Interviewer: The target is a FliA/WhiG family RNA polymerase sigma factor.

Target sequence: MKAVSQTYRWPFETAGKAVSREEVDAAWTAYRTLPTAEARDVIVERYIHLVRYMARRLGRALPPSVDADDLVGAGIEGFLGAVERFDPDQGTDFSVYALTRIRGAMVDFVREIDPVGRTTRRRLREAGRAVAALEQDRGREISDAEAAEHLGLSMDRFHELMTFQAAGSPLSLERLEGGDEDHRGAASQGRLADRSEGNALGQVLESERAYEVATLVSGLPRGQQLVLQLYYVEDLNFREIAMIMDISESRATQLHTAAVQALRSDGGCLEAAGALAIA

Starting minibinder: MSELEELLEELIELYEEFKSLVDEGDPENYDEAKELWNEFMDTLDDFMDVVELESYDDDDDDGDDYEPLLQQVFALWDEMQDYKDEFLDAIDR

Folding the sequences together gives this model.
Amino acid sequence: MKAVSQTYRWPFETAGKAVSREEVDAAWTAYRTLPTAEARDVIVERYIHLVRYMARRLGRALPPSVDADDLVGAGIEGFLGAVERFDPDQGTDFSVYALTRIRGAMVDFVREIDPVGRTTRRRLREAGRAVAALEQDRGREISDAEAAEHLGLSMDRFHELMTFQAAGSPLSLERLEGGDEDHRGAASQGRLADRSEGNALGQVLESERAYEVATLVSGLPRGQQLVLQLYYVEDLNFREIAMIMDISESRATQLHTAAVQALRSDGGCLEAAGALAIA
Amino acid sequence: MSELEELLEELIELYEEFKSLVDEGDPENYDEAKELWNEFMDTLDDFMDVVELESYDDDDDDGDDYEPLLQQVFALWDEMQDYKDEFLDAIDR
């Protein structure tokens, strides 16, 4: 249906050199022996893109009132839980395990922010089963009044419940109430796209100069490399970056600033320094 | 044959085509590699749409039936990312 949303961007895989399969396998071995931040950050660097992927998919269905940053935050919590609980010796691929955890956390978040829809849908199923059982017992269709009496509801509450049944999903209800805009996922799409579009580093990473930037970035301390990836490639804000790296938000900002300054100092001045001037 | 299995076969074909372009290492293949990558990602999205439809029911324990296919798909995606890096390194020469 959404042909425009089918295209995934080719160029933005990392701000620096990608973590190889061998590197991430070594990181898992190290992390299981001693769970250091260094080992965890390698694992994060390899797999954090799964969060962005799932956020794009689920974000298409978000109501306009939902903050896409909160969906991403839920996914990050699911991802970090997966890193903590995953046993590489169990034979399951981490990407599959992690994706399951990320999706579950995001779905749970959506259910929490739409409690009327979930609660109402459960009540509709229960009411439908009870009415069907009553119709079978009486051998005929029953009136609204009979249904309301059987369910222990006032006629006002019964009609209110049936209004939700006619509306269907929470997304359909928003459309019927006149709150529906043309672009249901626009807020979440806008959030995910806005950081990418206005970013000079993002523009350089799309260009023929991406390998030059990657080479400069690969010379930085890994913490600085990771902050650049999370901020410019994964479009995360500093609150989210701090959560991922288990550091303060101010420390994440400091790492970002240090990374930008180091790139400016290393003499990629017109290409890399200009690309990062906006930060 | 299930829709998931048909989509997996399509993903495998796109993967093999992409890998072949990477093995050539020819800069003139850049636009073709990009198009294959985007087609792979579009097909991956279709696969995940089907997975999500089959796991729609909250009480359903059937999610495990498609897990072996899901593992293969994400293994392909993981390898696609490695081959993309290899291609970009090769054409940078």
């Amino acid at each position: 249906m959404k042909a425009v949303s089918q295209t995934y961007r080719w160029p933005f895989e990392t701000a620096g050199k990608a973590v190889s399969r061998e590197e991430v396998d070594a990181a898992w071995t190290a992390y299981r022996t001693l769970p250091t931040a260094e080992a965890r950050d390698v694992i994060v660097e390899r797999y954090i893109h799964l969060v962005r992927y799932m956020a794009r998919r689920l974000g298409r269905a978000l109501p306009p009132s939902v903050d896409a940053d909160d969906l991403v935050g839920a996914g990050i919590e699911g991802f970090l839980g997966a890193v903590e609980r995953f046993d590489p010796d169990q034979g399951t691929d981490f990407s599959v395990y992690a994706l399951t955890r990320i999706r579950g956390a995001m779905v749970d978040f959506v259910r929490e922010i739409d409690p009327v829809g979930r609660t109402t849908r459960r009540r509709l199923r229960e009411a439908g089963r009870a009415v069907a059982a009553l119709e079978q017992d009486r051998g005929r269709e029953i009136s609204d009044a009979e249904a309301a009496e059987h369910l222990g509801l006032s006629m006002d509450r019964f009609h209110e419940l049936m209004t939700f049944q006619a509306a269907g999903s929470p997304l359909s209800l928003e459309r019927l109430e006149g709150g529906d805009e043309d672009h249901r996922g626009a807020a979440s799409q806008g959030r995910l796209a806005d950081r990418s579009e206005g970013n000079a580093l993002g523009q350089v990473l799309e260009s023929e100069r991406a390998y030059e930037v990657a080479t400069l970035v690969s010379g930085l301390p890994r913490g600085q490399q990771l902050v650049l990836q999370l901020y410019y490639v994964e479009d995360l804000n500093f609150r989210e970056i701090a959560m991922i790296m288990d550091i303060s938000e101010s420390r994440a900002t400091q790492l970002h600033t240090a990374a930008v300054q180091a790139l400016r100092s290393d003499g990629g001045c017109l290409e890399a320094a200009g690309a990062l001037a906006i930060a | 044959m299930s829709e998931l299995e048909e989509l997996l076969e399509e993903l495998i074909e796109l993967y093999e085509e992409f890998k072949s372009l990477v093995d050539e290492g020819d800069p003139e293949n850049y636009d073709e590699a990009k198009e294959l990558w985007n087609e792979f990602m579009d097909t991956l999205d279709d696969f995940m749409d089907v997975v999500e439809l089959e796991s729609y029911d909250d009480d359903d324990d059937d999610g495990d039936d498609y897990e072996p296919l899901l593992q293969q798909v994400f293994a392909l995606w993981d390898e696609m990312q490695d081959y993309k890096d290899e291609f970009l390194d090769a054409i940078d020469r």

All structures and outcomes here are computed predictions, untested by experiment.

How does the binder fare with Tyr30→Trp, Asp58→Ser and Glu67→Asp?

Designer: On the target, Tyr30 hydrogen-bonds to Trp10, Asp58 pairs with Arg111, and Glu67 grazes Val96. The candidate ranks lower than the start, which remains the baseline. It has no reliable docking position, so contacts cannot explain why.

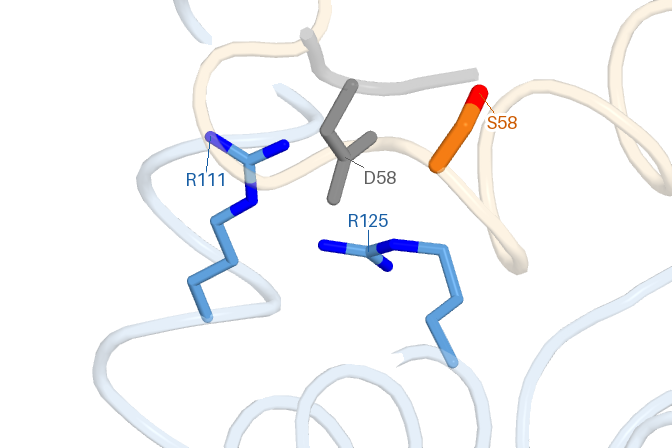
Asp58→Ser (old side chain gray, new orange) with target Arg111 and Arg125 (blue). The close-ups each come from a single predicted structure, whose polar contacts are dashed; only those that persist from model to model count as bonds in the text.

Interviewer: What about Phe18→Leu, Asp49→Asn and Asp82→Glu?

Designer: Phe18 rests on target Trp10, while the aspartates form salt bridges to target Arg57 and Arg46, respectively. This is expected to be a far weaker binder. Its placement is uncertain, though disturbed charge pairing may contribute.

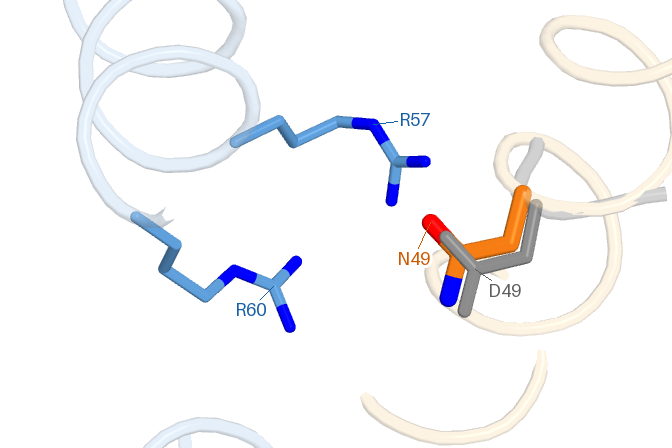
Asp49→Asn overlaid on the baseline pose, with target Arg57 and Arg60.

Interviewer: And Asp58→Ala, Asp85→Asn and Asp92→Ser?

Designer: Asp58 pairs with target Arg111, Asp85 brushes target Ala18, and Asp92 meets target Tyr211. The candidate ranks higher and becomes the baseline. The binder shifts, with Asn85 hydrogen-bonding to the target's Ala18 backbone and Ala58 making a backbone hydrogen bond with target Arg118. Asparagine can donate a hydrogen bond where aspartate cannot, which may help, but no mutation is isolated.

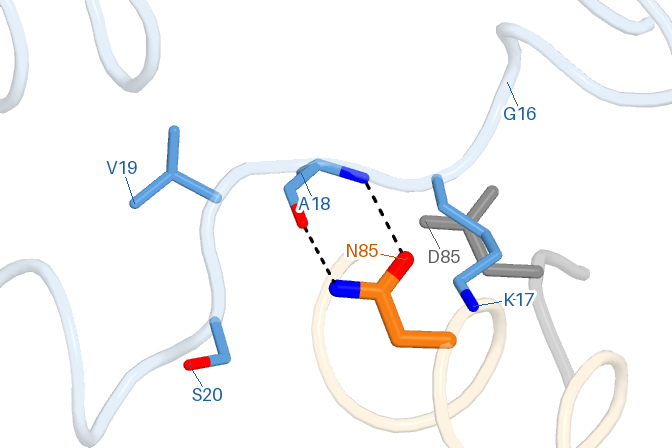
Asp85→Asn with target Lys17 and Ala18.

Interviewer: What comes of Ser2→Glu, Tyr30→Phe, Glu67→Asn and Ile91→Val?

Designer: Tyr30 holds target Trp10, Glu67 skims target Thr100 and Arg103, and the others lack steady contacts. We expect a stronger binder, and all four carry forward. Phe30 nestles against target Pro11, Phe12, Ser207 and Tyr211, which Val91 also reaches. The binder's Phe18 and Trp37 switch from target Trp10 to Phe12. Shedding the hydroxyl may suit this largely nonpolar patch.

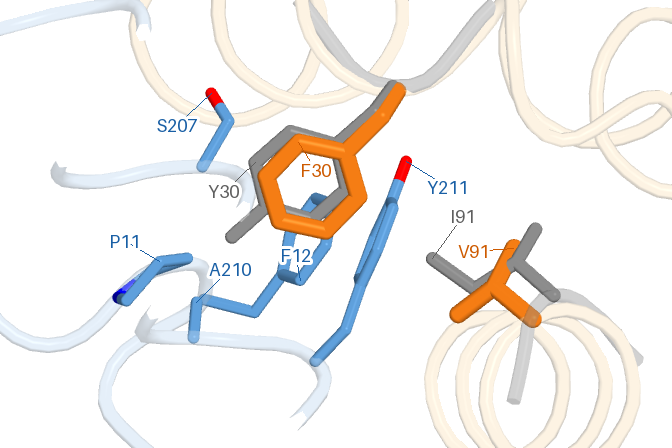
Tyr30→Phe and Ile91→Val with target Phe12 and Tyr211, the old binder overlaid on the new pose.

Interviewer: How about Tyr56→Glu, Asp82→Asn and Asn85→Glu?

Designer: The originals contact target Arg121, Arg46 and Ala18, respectively. This candidate ranks far lower. Glu56 makes a backbone hydrogen bond with target Arg125 and Glu85 stays on Ala18, but neutral Asn82 loses the Arg46 salt bridge. That loss, along with a slide from target Phe12 back to Trp10, could be responsible.

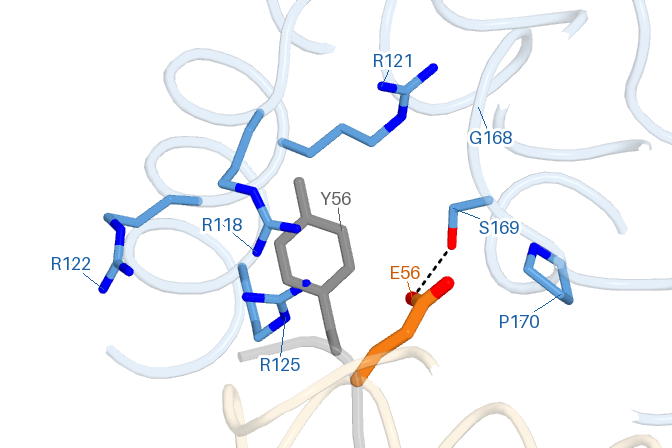
Tyr56→Glu with target Arg121 and Arg125.

Interviewer: What do Ala33→Leu and Gln71→Ala do?

Designer: Ala33 sits against target Phe12, and Gln71 against target Val96. The ranking is essentially unchanged, so the baseline stays. Both contacts fade, perhaps offset by the binder's Trp37 and Trp77 reaching target Glu13.

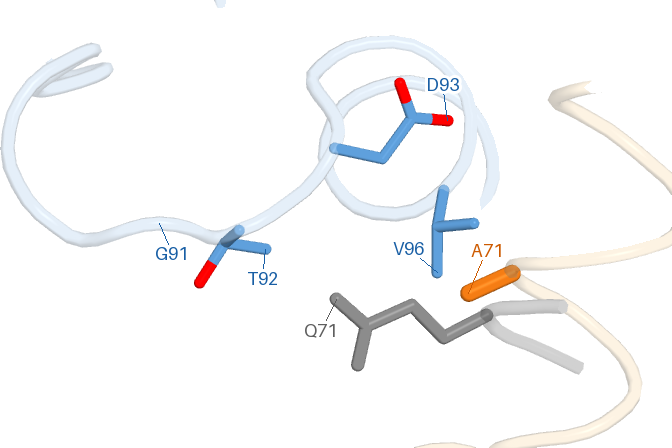
Gln71→Ala with target Asp93 and Val96.

Interviewer: And Pro27→Glu, Lys34→Phe and Tyr56→Gln?

Designer: Pro27 has a backbone hydrogen bond with target Tyr211, Lys34 lies along target Pro11 and Phe12, and Tyr56 meets target Arg121. The result is expected to be a weaker binder. Glu27 disengages, Gln56 makes only glancing contacts, and Phe34 settles on target Trp10. The binder's Phe18 and Phe30 leave Phe12, a plausible cost.

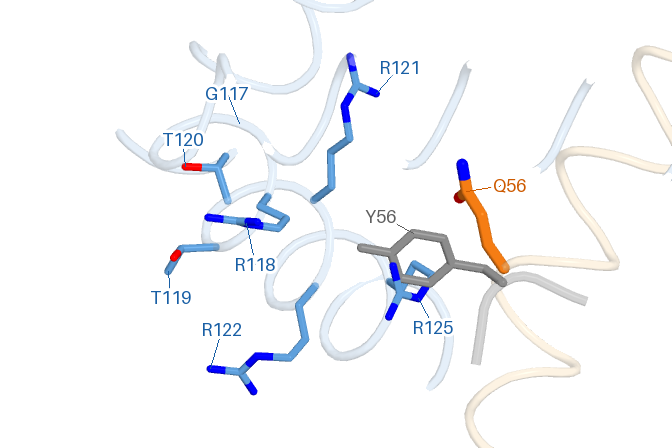
Tyr56→Gln with target Arg121 and Arg125.

Interviewer: What happens with Phe30→Ser, Tyr66→Trp and Leu88→Ile?

Designer: Phe30 and Leu88 both press on target Phe12, while Tyr66 has no stable partner. The candidate ranks lower. Trp66 gains target Val96 and Thr100, and Ile88 moves to target Lys17, but Ser30 holds nothing. Serine is probably too small and polar to replace the ring.

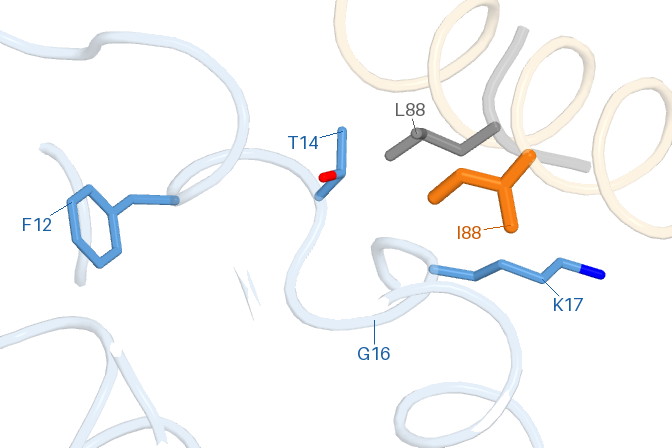
Leu88→Ile with target Phe12 and Lys17.

Interviewer: How about Ala33→Leu, Trp77→Arg and Lys84→Thr?

Designer: Ala33 and Lys84 contact target Phe12, and Trp77 covers target His49, Leu50 and Tyr53. This one ranks higher, making it the baseline. Leu33 and Thr84 stay on Phe12, while Arg77 keeps His49 and forms a salt bridge to target Glu13. That pairing may outweigh the lost ring packing, though the mutations come together.

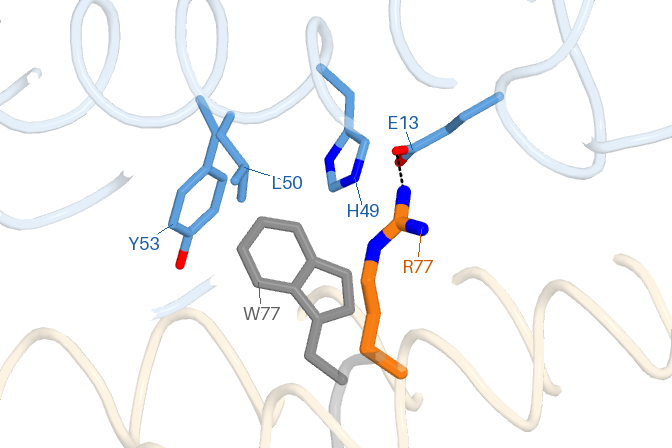
Trp77→Arg with target Glu13, His49, Leu50 and Tyr53.

Interviewer: What of Pro27→Ile, Trp37→Met and Phe74→Tyr?

Designer: Pro27 grazes target Tyr211, Trp37 leans on target Phe12 and Glu13, and Phe74 on target Ser95 and Leu99. A far weaker binder is expected. No dependable pose emerges, so disrupted aromatic packing is only a guess.

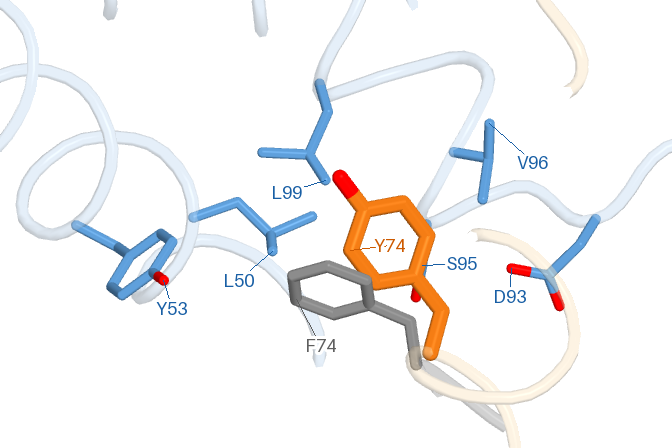
Phe74→Tyr overlaid on the baseline pose, with target Ser95 and Leu99.

Interviewer: And Tyr66→Asn with Phe87→Trp?

Designer: Tyr66 touches target Val96, and Phe87 target Tyr211. This is expected to be a stronger binder, and both mutations join the baseline. Asn66 hydrogen-bonds to target Thr92. Trp87 spans target Tyr211 and Trp10, and the binder's Phe30 and Leu88 also gain Trp10. The larger ring may help knit this cluster together.

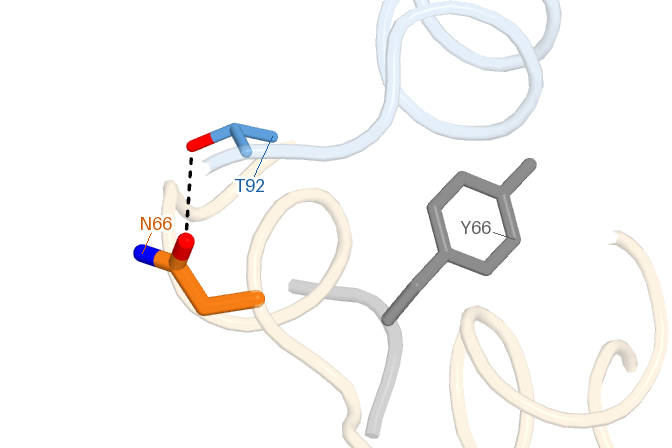
Tyr66→Asn with target Thr92, the old binder overlaid on the new pose.

Interviewer: What about Asp31→His, Asp49→Asn, Glu52→Arg and Phe74→Tyr?

Designer: Asp31 hydrogen-bonds to target Ser207, Asp49 and Glu52 pair with target Arg57, and Phe74 covers target Ser95, Val96 and Leu99. The candidate ranks far lower and cannot be placed reliably. Removing one negative charge and reversing another beside an arginine is likely unfavorable.

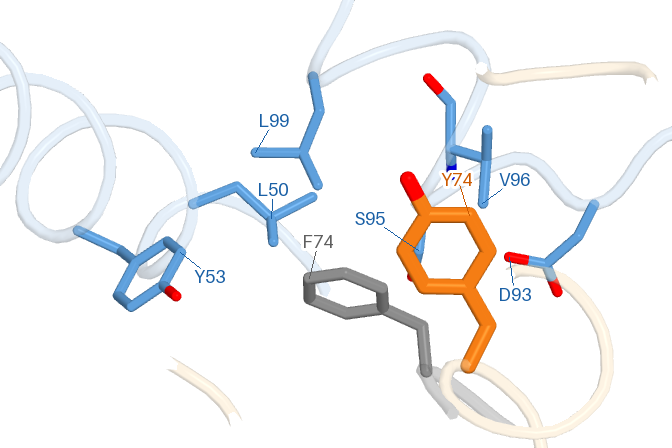
Phe74→Tyr overlaid on the baseline pose, with target Ser95, Val96 and Leu99.

Interviewer: How do Leu33→Phe, Leu70→Val, Phe74→Gln and Arg77→Lys fare?

Designer: Leu33 brushes target Phe12, Leu70 and Phe74 share target Val96, and Arg77 engages target Glu13 and His49. We expect a much weaker binder. Its position is unresolved, but shrinking the nonpolar surface facing Val96 could contribute.

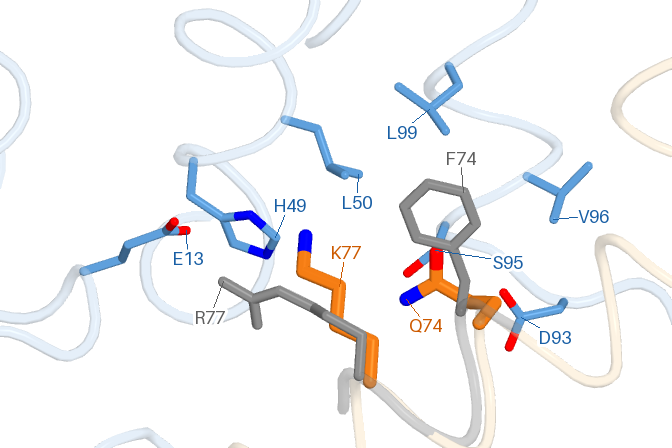
Phe74→Gln and Arg77→Lys overlaid on the baseline pose, with target Glu13, His49 and Val96.

Interviewer: And Glu52→Asp, Gln71→Ala and Asp78→Leu?

Designer: Glu52 pairs with target Arg57, and Gln71 touches target Val96. Asp78 hydrogen-bonds to target Ser95, close to the like charge of target Asp93. The candidate ranks about level and is not kept. Asp52 preserves the salt bridge, Ala71 meets Asp93, and Leu78 lies against target Arg46 and Tyr47. Gains and losses may cancel.

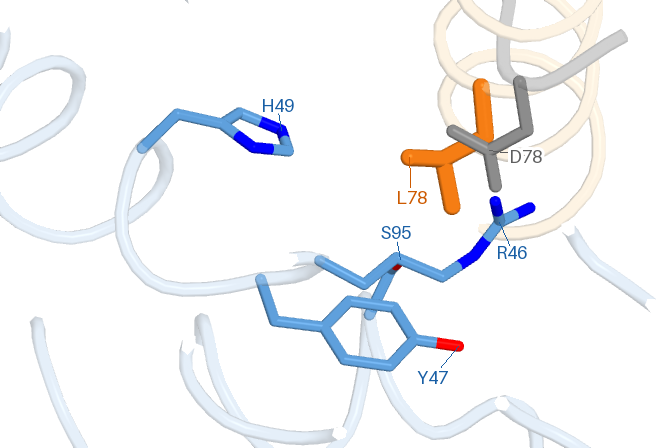
Asp78→Leu with target Arg46, Tyr47 and Ser95.

Interviewer: What if Asp78→Leu comes with Asp61→Glu?

Designer: Asp78 has its bond to target Ser95, while Asp61, in a loop, has no lasting contact. Predicted binding is about the same, leaving the baseline in place. Leu78 again meets target Arg46 and Tyr47, apparently an even trade of hydrogen bonding for packing.

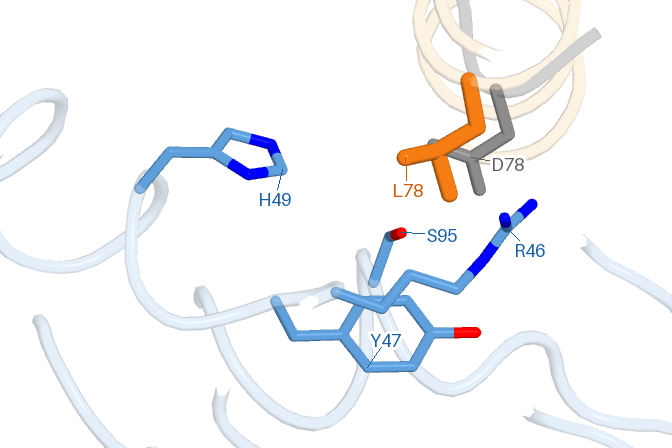
Asp78→Leu with target Arg46, Tyr47 and His49.

Interviewer: What about Leu33→Tyr, Met48→Gln, Gln71→Arg and Asn85→Gln?

Designer: In order, the originals skim target Phe12, lie along Arg57, touch Val96 and hydrogen-bond to the Ala18 backbone. This candidate ranks far lower. Without a trustworthy pose, the cause stays open.

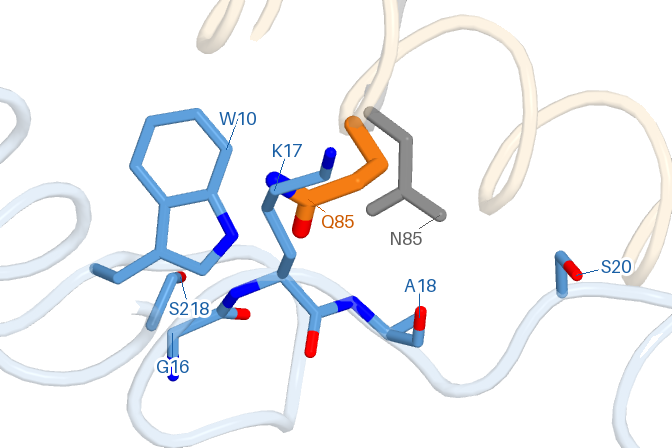
Asn85→Gln overlaid on the baseline pose, with target Lys17 and Ala18.

Interviewer: And Ile12→Arg, Gln71→Ala and Asp78→Leu?

Designer: Ile12 has no steady partner, while Gln71 meets target Val96 and Asp78 target Ser95. The ranking hardly moves, and the baseline holds. Arg12 stays free, Ala71 meets target Asp93, and Leu78 rests on target Arg46 and Tyr47. Added packing may balance lost hydrogen bonds.

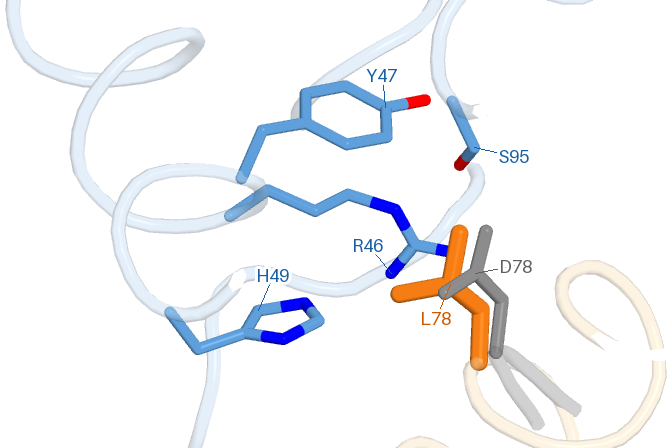
Asp78→Leu with target Arg46, Tyr47, His49 and Ser95.

Interviewer: Which design ranks highest overall?

Designer: The candidate that adds Tyr66→Asn and Phe87→Trp to the three sets kept earlier. It is expected to be a far stronger binder than the start, and its interface is confidently modelled.

Its sequence: MEELEELLEELIELYEEFKSLVDEGDPENFDELKELWNEFMDTLDDFMDVVELESYDADDDDGDDNNPLLQQVFALRDEMQDYTNEWLDAVSR

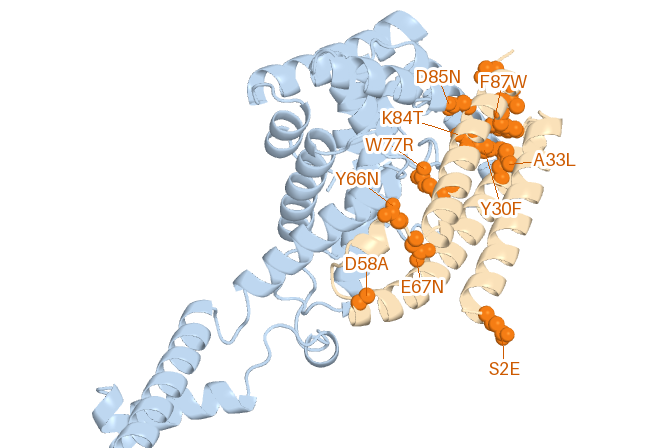
The final complex, with the target pale blue, the binder pale orange and side chains that differ from the start as orange spheres.

Interviewer: What does this target want from a binder?

Designer: The predictions favor aromatic and nonpolar side chains around target Trp10, Phe12 and Tyr211, supplied by binder Phe18, Phe30, Trp37, Trp87, Leu88 and Val91. They also favor acids at binder positions 45, 49 and 52 facing target Arg57, and Asp82 facing target Arg46. Elsewhere, binder Phe74 covers target Val96 and Leu99, Arg77 complements target Glu13, and Asn85 bonds to the target backbone.

Leucine at binder position 78, alanine at 71 and aspartate at 52 appear tolerated. The predictions discourage neutralizing the acids at 49 and 82, adding polarity at 74, or losing the ring at 30. Each of those changes comes alongside other mutations, so these preferences remain inferences.